# Designing a nanobody against ribosomal protein uL22

The target is the bacterial large ribosomal subunit protein uL22.

Target sequence: MESTAHLRHLRMSPRKLSLVAALIRGKPVEAALNILKFTPRAAARPVEKLIKSAVANATDLSKGQVDVDTLYVKTISVDQAATQRRFMPRAMGRATPIQKKSAHVHVVLAEAKK

Starting nanobody, numbered sequentially along the chain: QVQLVETGGGLVQPGGSLRLSCTASGFTIREYWMNWVRQAPGKGLEWLSLIMPFFDAGSYADSVKGRFTISRDNAKNTLYLQMNSLQPDDTAVYFCARESNSFDNFYDDDFDHWGQGTQVTVSS

Predicted structure:
């Protein structure tokens, strides 16, 4: 059985979130949540909520029969969403474009084989 | 005072290697998203790489992926860029740059501090 959860329009860098996603990809849910405890809170908190949402969805789909200890992060992907572009005023003769990107994060939890 | 000083640039032949150093003072380098950017003659700034606070995980622009490696020595408060397989179009002034917020900054924000840069010239 597989469960999913989604974050949409998270106002964070896809480049930085992809590093966090890589840390937890393929990990059992409990290990993933432990890794997130040592990750910067701004990214850790929404990703932790995302994983917990997927665990709750797995529990609902299985009518409470799923063993949460067997769930692992099968897939986690970070896609670029809307981009807000803004130019910083030139200082010291340089042009520094500011791009405030957003991300969509998808997670799939699955049961590990017995 | 926050200060960044880049060193290690120079003249190198195509295919060669250089390691750039960026010594930081006035802040703890491991607590910030640190970046390398470059500016080729007559061009705008090009983002190259960043390193995650507290972790050794780094991200790279496609133009340098597999050739460049970002790293950090926390004891020396120094950021590095190892550059391999250099080509003439890698010729630029290279800057290390600190993002404006520490630790919890997961935005692609402006840089609030960078150094004067170090020149890398790749020419036969």
């Amino acid at each position: 059985m597989e469960s999913t959860a989604h974050l949409r329009h998270l106002r964070m860098s896809p480049r930085k979130l992809s590093l966090v996603a890589a840390l937890i990809r393929g990990k059992p849910v409990e290990a993933a949540l432990n890794i997130l405890k040592f990750t910067p809170r701004a990214a850790a908190r929404p990703v932790e909520k995302l994983i917990k949402s997927a665990v709750a969805n797995a529990t609902d789909l299985s009518k409470g029969q799923v063993d949460v200890d067997t769930l692992y992060v099968k897939t986690i992907s970070v896609d670029q969403a809307a981009t807000q572009r803004r130019f910083m005023p030139r200082a010291m003769g340089r042009a520094t474009p500011i791009q405030k990107k957003s991300a969509h994060v998808h997670v799939v939890l699955a049961e590990a084989k017995k | 005072q926050v200060q960044l000083v880049e060193t290690g640039g120079g003249l190198v032949q195509p295919g060669g290697s250089l390691r750039l150093s960026c010594t930081a003072s006035g802040f703890t380098i491991r607590e910030y998203w640190m970046n390398w950017v470059r500016q080729a003659p007559g061009k705008g700034l090009e983002w190259l790489s960043l390193i995650m606070p507290f972790f050794d995980a780094g991200s790279y622009a496609d133009s340098v992926k597999g050739r460049f490696t970002i790293s950090r020595d926390n004891a020396k408060n120094t950021l590095y860029l190892q550059m391999n397989s250099l080509q003439p179009d890698d010729t630029a002034v290279y800057f290390c740059a600190r993002e404006s917020n520490s630790f919890d900054n997961f935005y692609d924000d402006d840089f609030d501090h960078w150094g004067q840069g170090t020149q890398v010239t790749v020419s036969s």

Every structure and every change in binding described here is a prediction, not a measurement.

## CDR1 and CDR3 around target S13 and K16

Problem: The starting nanobody is the current lead. Its W33 rests against target K16 and L19, and its D104 hydrogen-bonds to the backbone of target R41 and A42. Does substituting W to M at position 33 and D to Y at position 104 disrupt association with the target?

Solution: Yes, association is predicted to be disrupted, so the lead stays. No reliable pose emerges. Losing either the aromatic packing or the hydrogen bonding could be responsible.

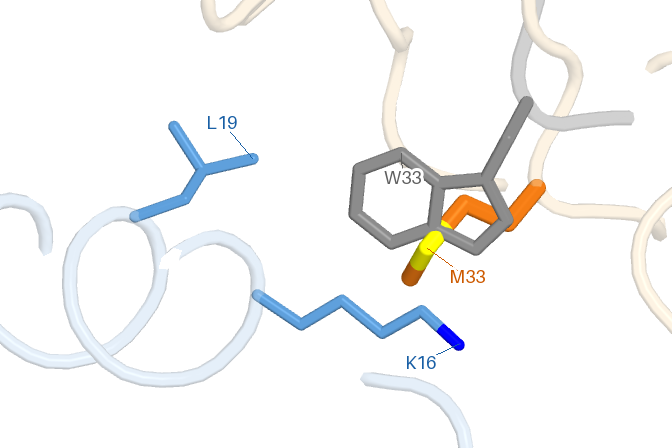
W to M at position 33 beside target K16 and L19, with the old side chain gray, the new one orange and target residues blue. Throughout, dashed lines are the polar contacts of just the one model drawn; the text counts only contacts that most of the models share.

Problem: Binder D108 touches and hydrogen-bonds to target S13. Assess whether a design with D to H at position 108 is likely to gain or lose affinity.

Solution: Likely neither; predicted affinity holds, and the lead is unchanged. H108 lies against target K100 while its backbone hydrogen-bonds to target K16, which may offset the lost S13 contact.

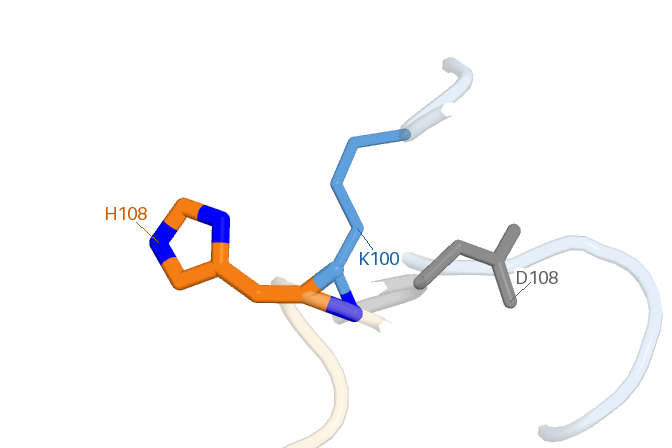
D to H at position 108 near target K100, with the old binder laid onto the new pose.

Problem: Is the binder improved by D to S at position 108, a different replacement for the aspartate that bonds to target S13?

Solution: It appears not; predicted binding is about the same, and D108 stays. The pose is too uncertain to assign contacts, but two neutral substitutions suggest that the charge is dispensable in this lead.

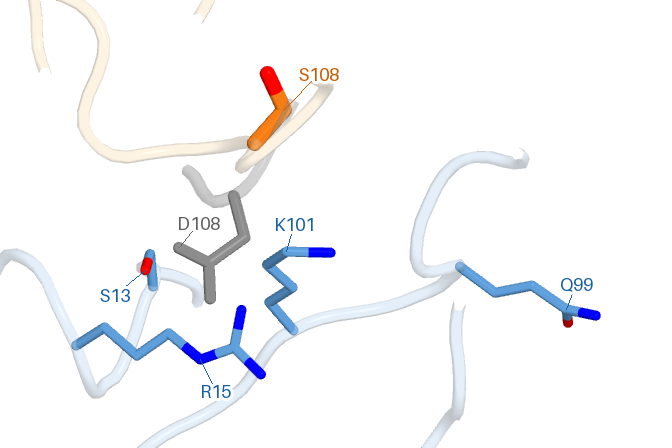
D to S at position 108, with target S13, R15, Q99 and K101.

Problem: Binder W33 lies against target K16 and L19. Does W to Q at position 33 render the binder less effective?

Solution: Yes, it is predicted to bind less effectively, and W33 stays. No dependable pose is found. A flexible, polar glutamine probably cannot replace a flat ring against leucine and the hydrocarbon stem of lysine.

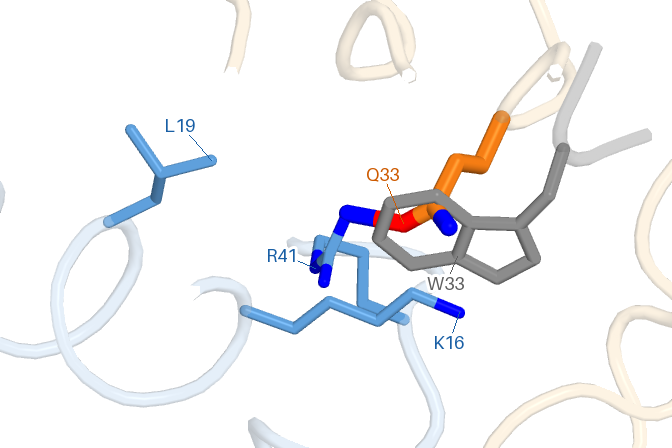
W to Q at position 33, with target K16, L19 and R41.

## The target helix bearing K16 and L19

Problem: Binder G58 only grazes target L19. Describe how a design with G to L at position 58 binds compared with the current lead.

Solution: It is predicted to bind much as the lead does and is not adopted. L58 also just brushes L19, so the added bulk seems to find little to pack against.

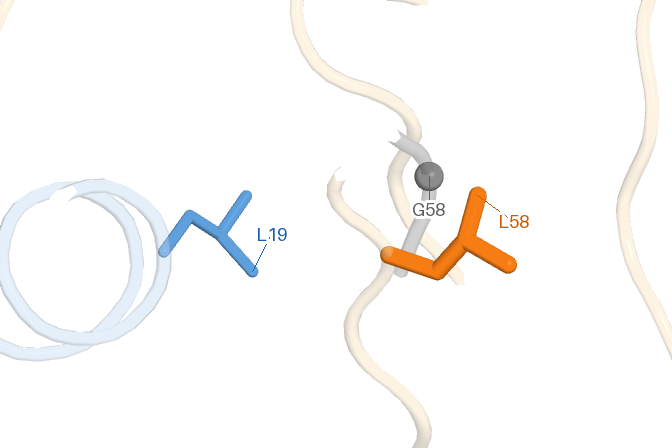
G to L at position 58, with target L19.

Problem: Binder E99 forms a salt bridge with target K16. Could you say whether, after E to D at position 99, the binder attaches better?

Solution: No, it is expected to attach about as before, so E99 stays. D99 keeps the salt bridge, and the pose shifts. Binder Y107 moves from target R11 to M12 and loses its backbone hydrogen bond to K16. The backbone of binder D108 now bonds to K16, and binder D109 bonds to target S13. These exchanges may roughly cancel.

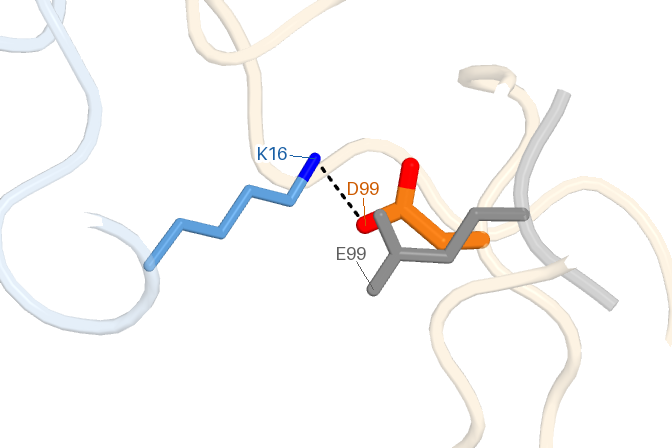
E to D at position 99, with target K16.

Problem: Binder A57 contacts target L19, which binder G58 merely skims. Does combining A to V at position 57 with G to A at position 58 disrupt association?

Solution: No, association is predicted to be promoted, and this design becomes the current lead. V57 reaches target L23 as well as L19, while A58 remains marginal. Broader hydrophobic contact is a plausible reason, although neither substitution is tested alone.

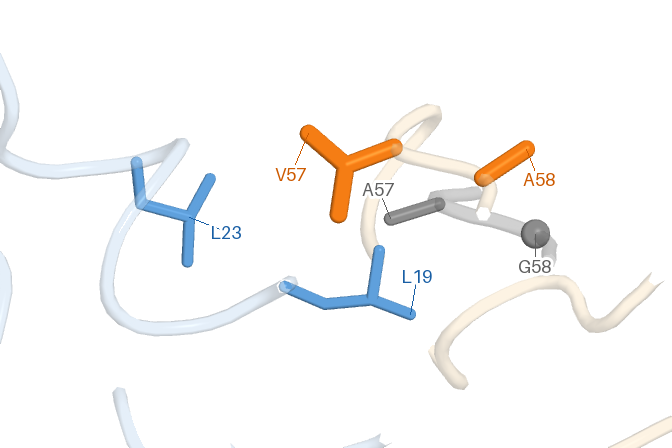
A to V at position 57 and G to A at position 58, with target L19 and L23.

Problem: Binder A58 has only glancing contact with target L19, while binder S59 sits against it. Assess whether A to V at position 58 with S to P at position 59 is likely to raise or lower affinity.

Solution: Predicted affinity falls, and the pair is dropped. The pose is unresolved. Proline restricts the backbone and removes an amide hydrogen, which may distort this part of CDR2, but the valine could also contribute.

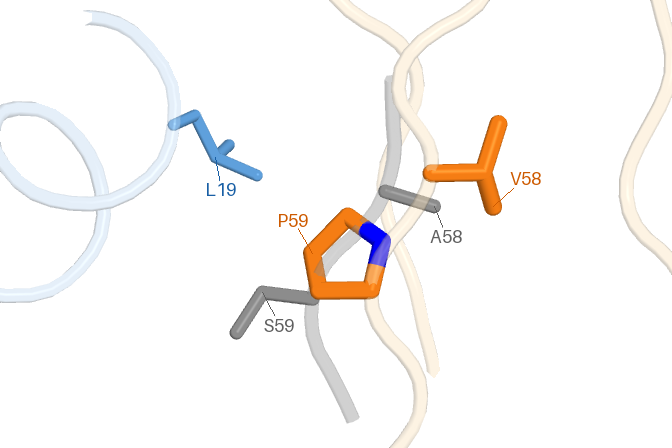
S to P at position 59 and A to V at position 58, with target L19.

Problem: Binder W33 contacts target K16 and L19, and binder V57 contacts target L19 and L23. Is the binder improved by W to Q at position 33 with V to F at position 57?

Solution: It appears not; predicted binding worsens greatly, and the lead stands. There is no trustworthy pose. Glutamine at 33 is already unfavorable alone, so the effect of the larger residue at 57 is unclear.

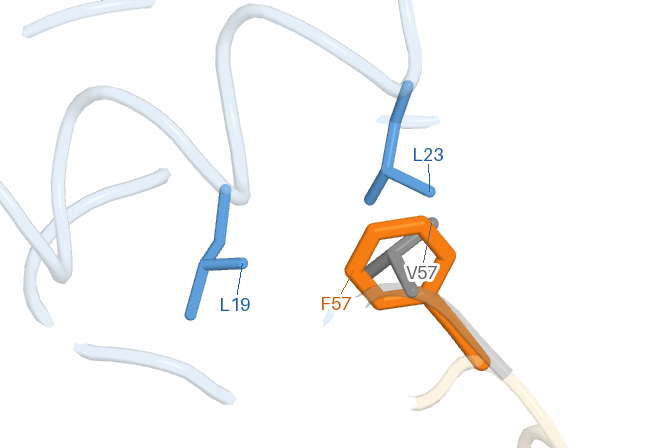
V to F at position 57, with target L19 and L23.

Problem: Binder S59 touches target L19, whereas binder F111 has no consistent target contact. Does S to V at position 59 with F to P at position 111 render the binder less effective?

Solution: No, it is predicted to be more effective, and both substitutions enter the current lead. V59 still meets L19, and P111 makes no lasting contact. Valine plausibly suits a leucine neighbor better than polar serine does, but this design cannot separate the two changes.

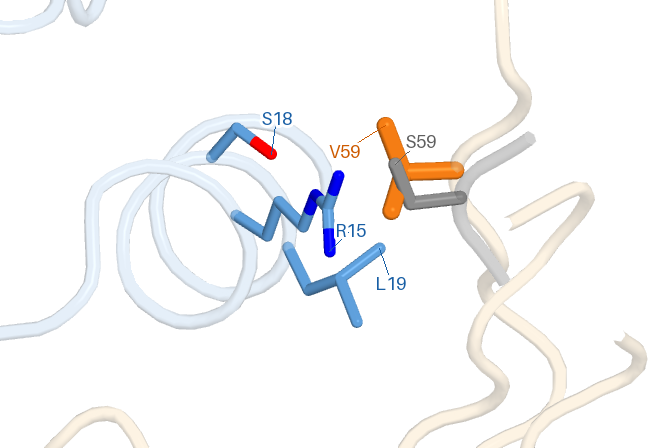
S to V at position 59, with target R15, S18 and L19.

## Binder positions facing target K16 and P40

Problem: The ring of binder W33 still covers target K16 and L19. Describe how a design with W to P at position 33 binds compared with the current lead.

Solution: It is predicted to bind far more weakly and is set aside. No clear pose forms. Proline removes the aromatic surface and may also strain the CDR1 backbone.

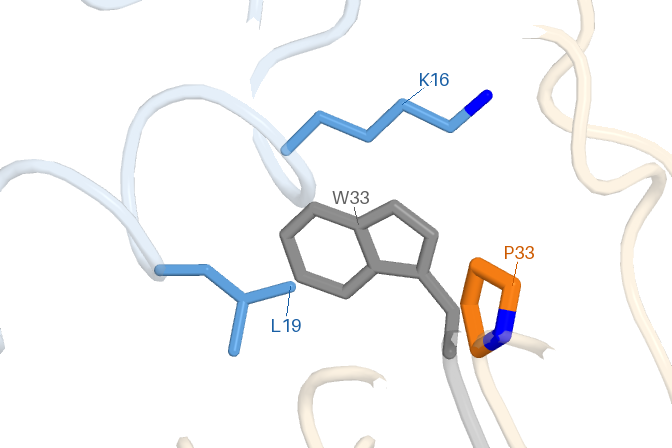
W to P at position 33, with target K16 and L19.

Problem: The current lead carries V57, A58, V59 and P111, with its W33 against target K16 and L19. Could you say whether it attaches better after W to Q at position 33?

Solution: No, it is predicted to attach far less well, and W33 stays. The pose is again uncertain. The gains made elsewhere apparently cannot compensate for a polar side chain here.

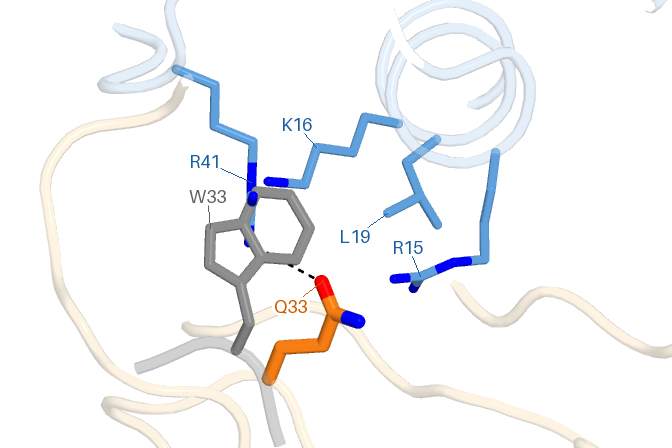
W to Q at position 33, with target R15, K16, L19 and R41.

Problem: Binder E99 pairs with the charge of target K16, and binder F103 rests on target P40. Does E to W at position 99 with F to I at position 103 disrupt association?

Solution: Yes, severe disruption is predicted, and neither substitution is kept. No pose can be assigned with confidence. Tryptophan cannot form the salt bridge that both glutamate and aspartate make, and isoleucine offers P40 no ring to stack on. Either loss could matter.

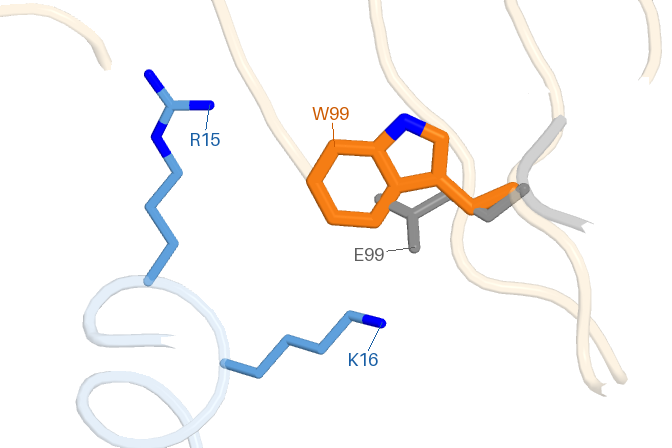
E to W at position 99 near target R15 and K16, with the variant laid onto the earlier design's pose.

## The hydrophobic patch around target L19

Problem: Binder V59 leans on target L19. Assess whether a design with V to P at position 59 is likely to gain or lose affinity.

Solution: It is predicted to lose affinity, so V59 stays. P59 still touches L19, so the contacts do not explain the loss. A backbone effect would fit both designs with proline here.

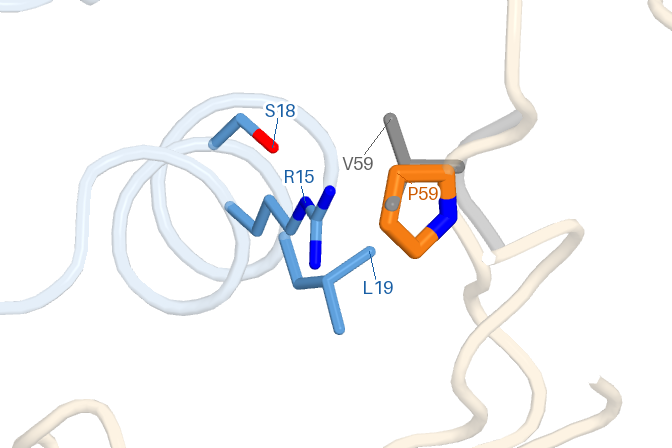
V to P at position 59, with target R15, S18 and L19.

Problem: In the current lead, M52 lies across target L19 and L23. Is the binder improved by M to V at position 52?

Solution: It appears not; computed binding worsens sharply, and M52 is retained. The design has no well-defined pose. Valine is hydrophobic too, but it is short and branched and probably lacks methionine's reach to the two leucines.

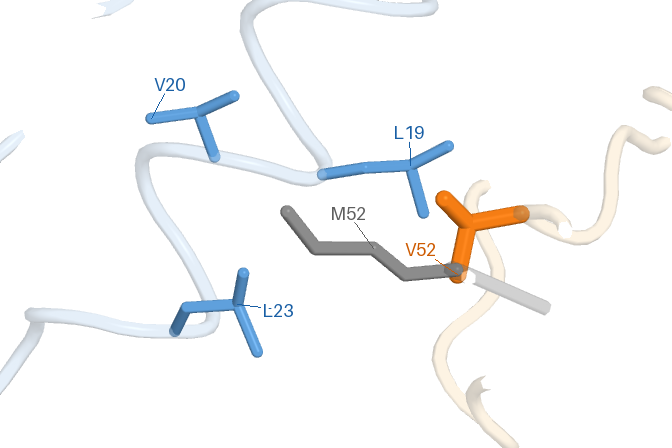
M to V at position 52, with target L19, V20 and L23.

Problem: Binder W33 spans target K16 and L19. Does W to F at position 33 render the binder less effective?

Solution: No, it is predicted to be more effective and becomes the current lead. F33 keeps both contacts. Binder V57 gains packing with target A22, binder V59 with target S18 and binder E99 with target K16, while binder Y107 stops packing against target R11. The smaller ring may preserve the aromatic surface that methionine, glutamine and proline lack while letting its neighbors settle against the helix.

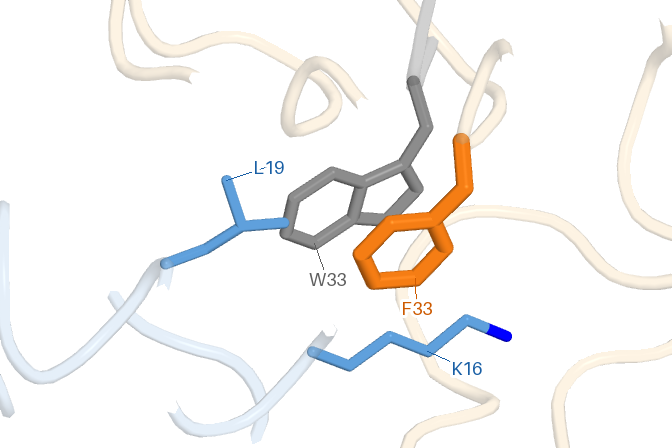
W to F at position 33, with target K16 and L19.

## The CDR3 and CDR2 loops

Problem: Binder N101, in CDR3, makes no persistent contact with the target. Describe how a design with N to G at position 101 binds compared with the current lead.

Solution: It is predicted to bind more tightly and takes over as the lead. G101 has no stable target contact either, so contacts offer no explanation. Glycine may allow the loop a more favorable backbone shape.

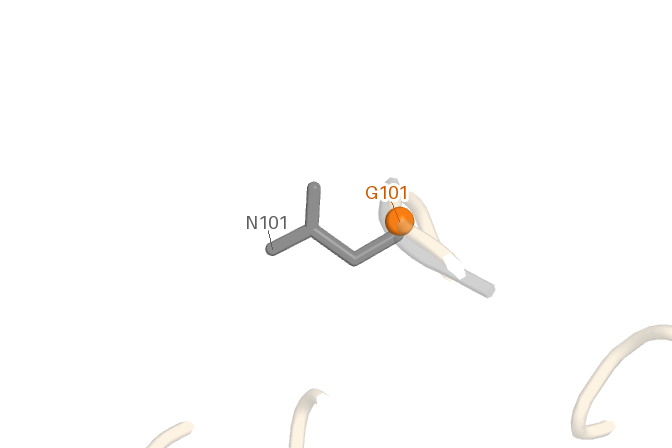
N to G at position 101, with no target residue close enough to be drawn.

Problem: Binder V59 now rests against target S18 and L19. Could you say whether, after V to S at position 59, the binder attaches better?

Solution: No, it is expected to attach less well, and V59 stays. S59 only brushes target R15 and L19. This reversal isolates position 59 and supports a contribution from valine's packing, while the role of P111 remains unknown.

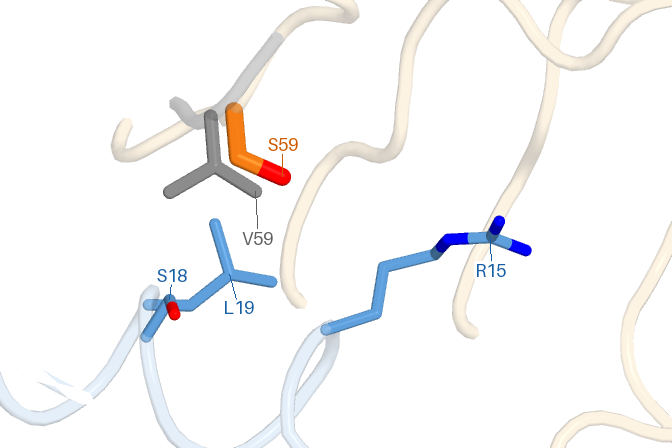
V to S at position 59, with target R15, S18 and L19.

## The whole interface

The best design carries W to F at position 33, A to V at position 57, G to A at position 58, S to V at position 59, N to G at position 101 and F to P at position 111. It is predicted to bind far better than the starting nanobody, and its interface is modelled with confidence.

Final sequence: QVQLVETGGGLVQPGGSLRLSCTASGFTIREYFMNWVRQAPGKGLEWLSLIMPFFDVAVYADSVKGRFTISRDNAKNTLYLQMNSLQPDDTAVYFCARESGSFDNFYDDDPDHWGQGTQVTVSS

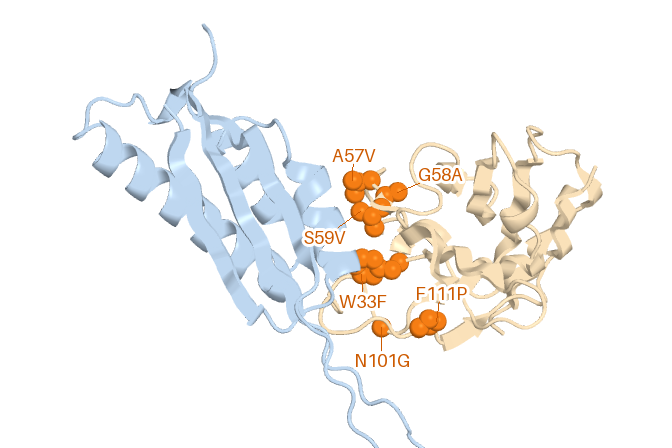
The final complex, with the target pale blue, the binder pale orange and side chains that differ from the start as orange spheres.

The predictions favor hydrophobic side chains fitted to the target helix around L19, A22 and L23. On the binder, that means an aromatic ring at 33, with phenylalanine ahead of tryptophan, a long methionine at 52 and valine at 59. Valine also appears to suit 57, although it arrives together with A58. Binder W47, L50 and F55 extend this surface but are not varied.

The modelled polar contacts center on target K16 and S13. K16 forms a salt bridge with binder position 99, where either acidic residue serves, and hydrogen-bonds to the backbone of binder N105 and D108. Binder F106 and Y107 pair their backbones with that of S13, while binder F103, D104 and F106 cover target P40. Binder D108 and D109 form salt bridges with target R11 and K101, respectively, although 108 tolerates histidine or serine in the starting design. Away from direct contact, glycine is favored at binder position 101.

The predictions argue against glutamine or proline at 33, shortening 52 to valine, and serine or proline at 59. They also disfavor giving up the acid at 99 together with the aromatic ring at 103.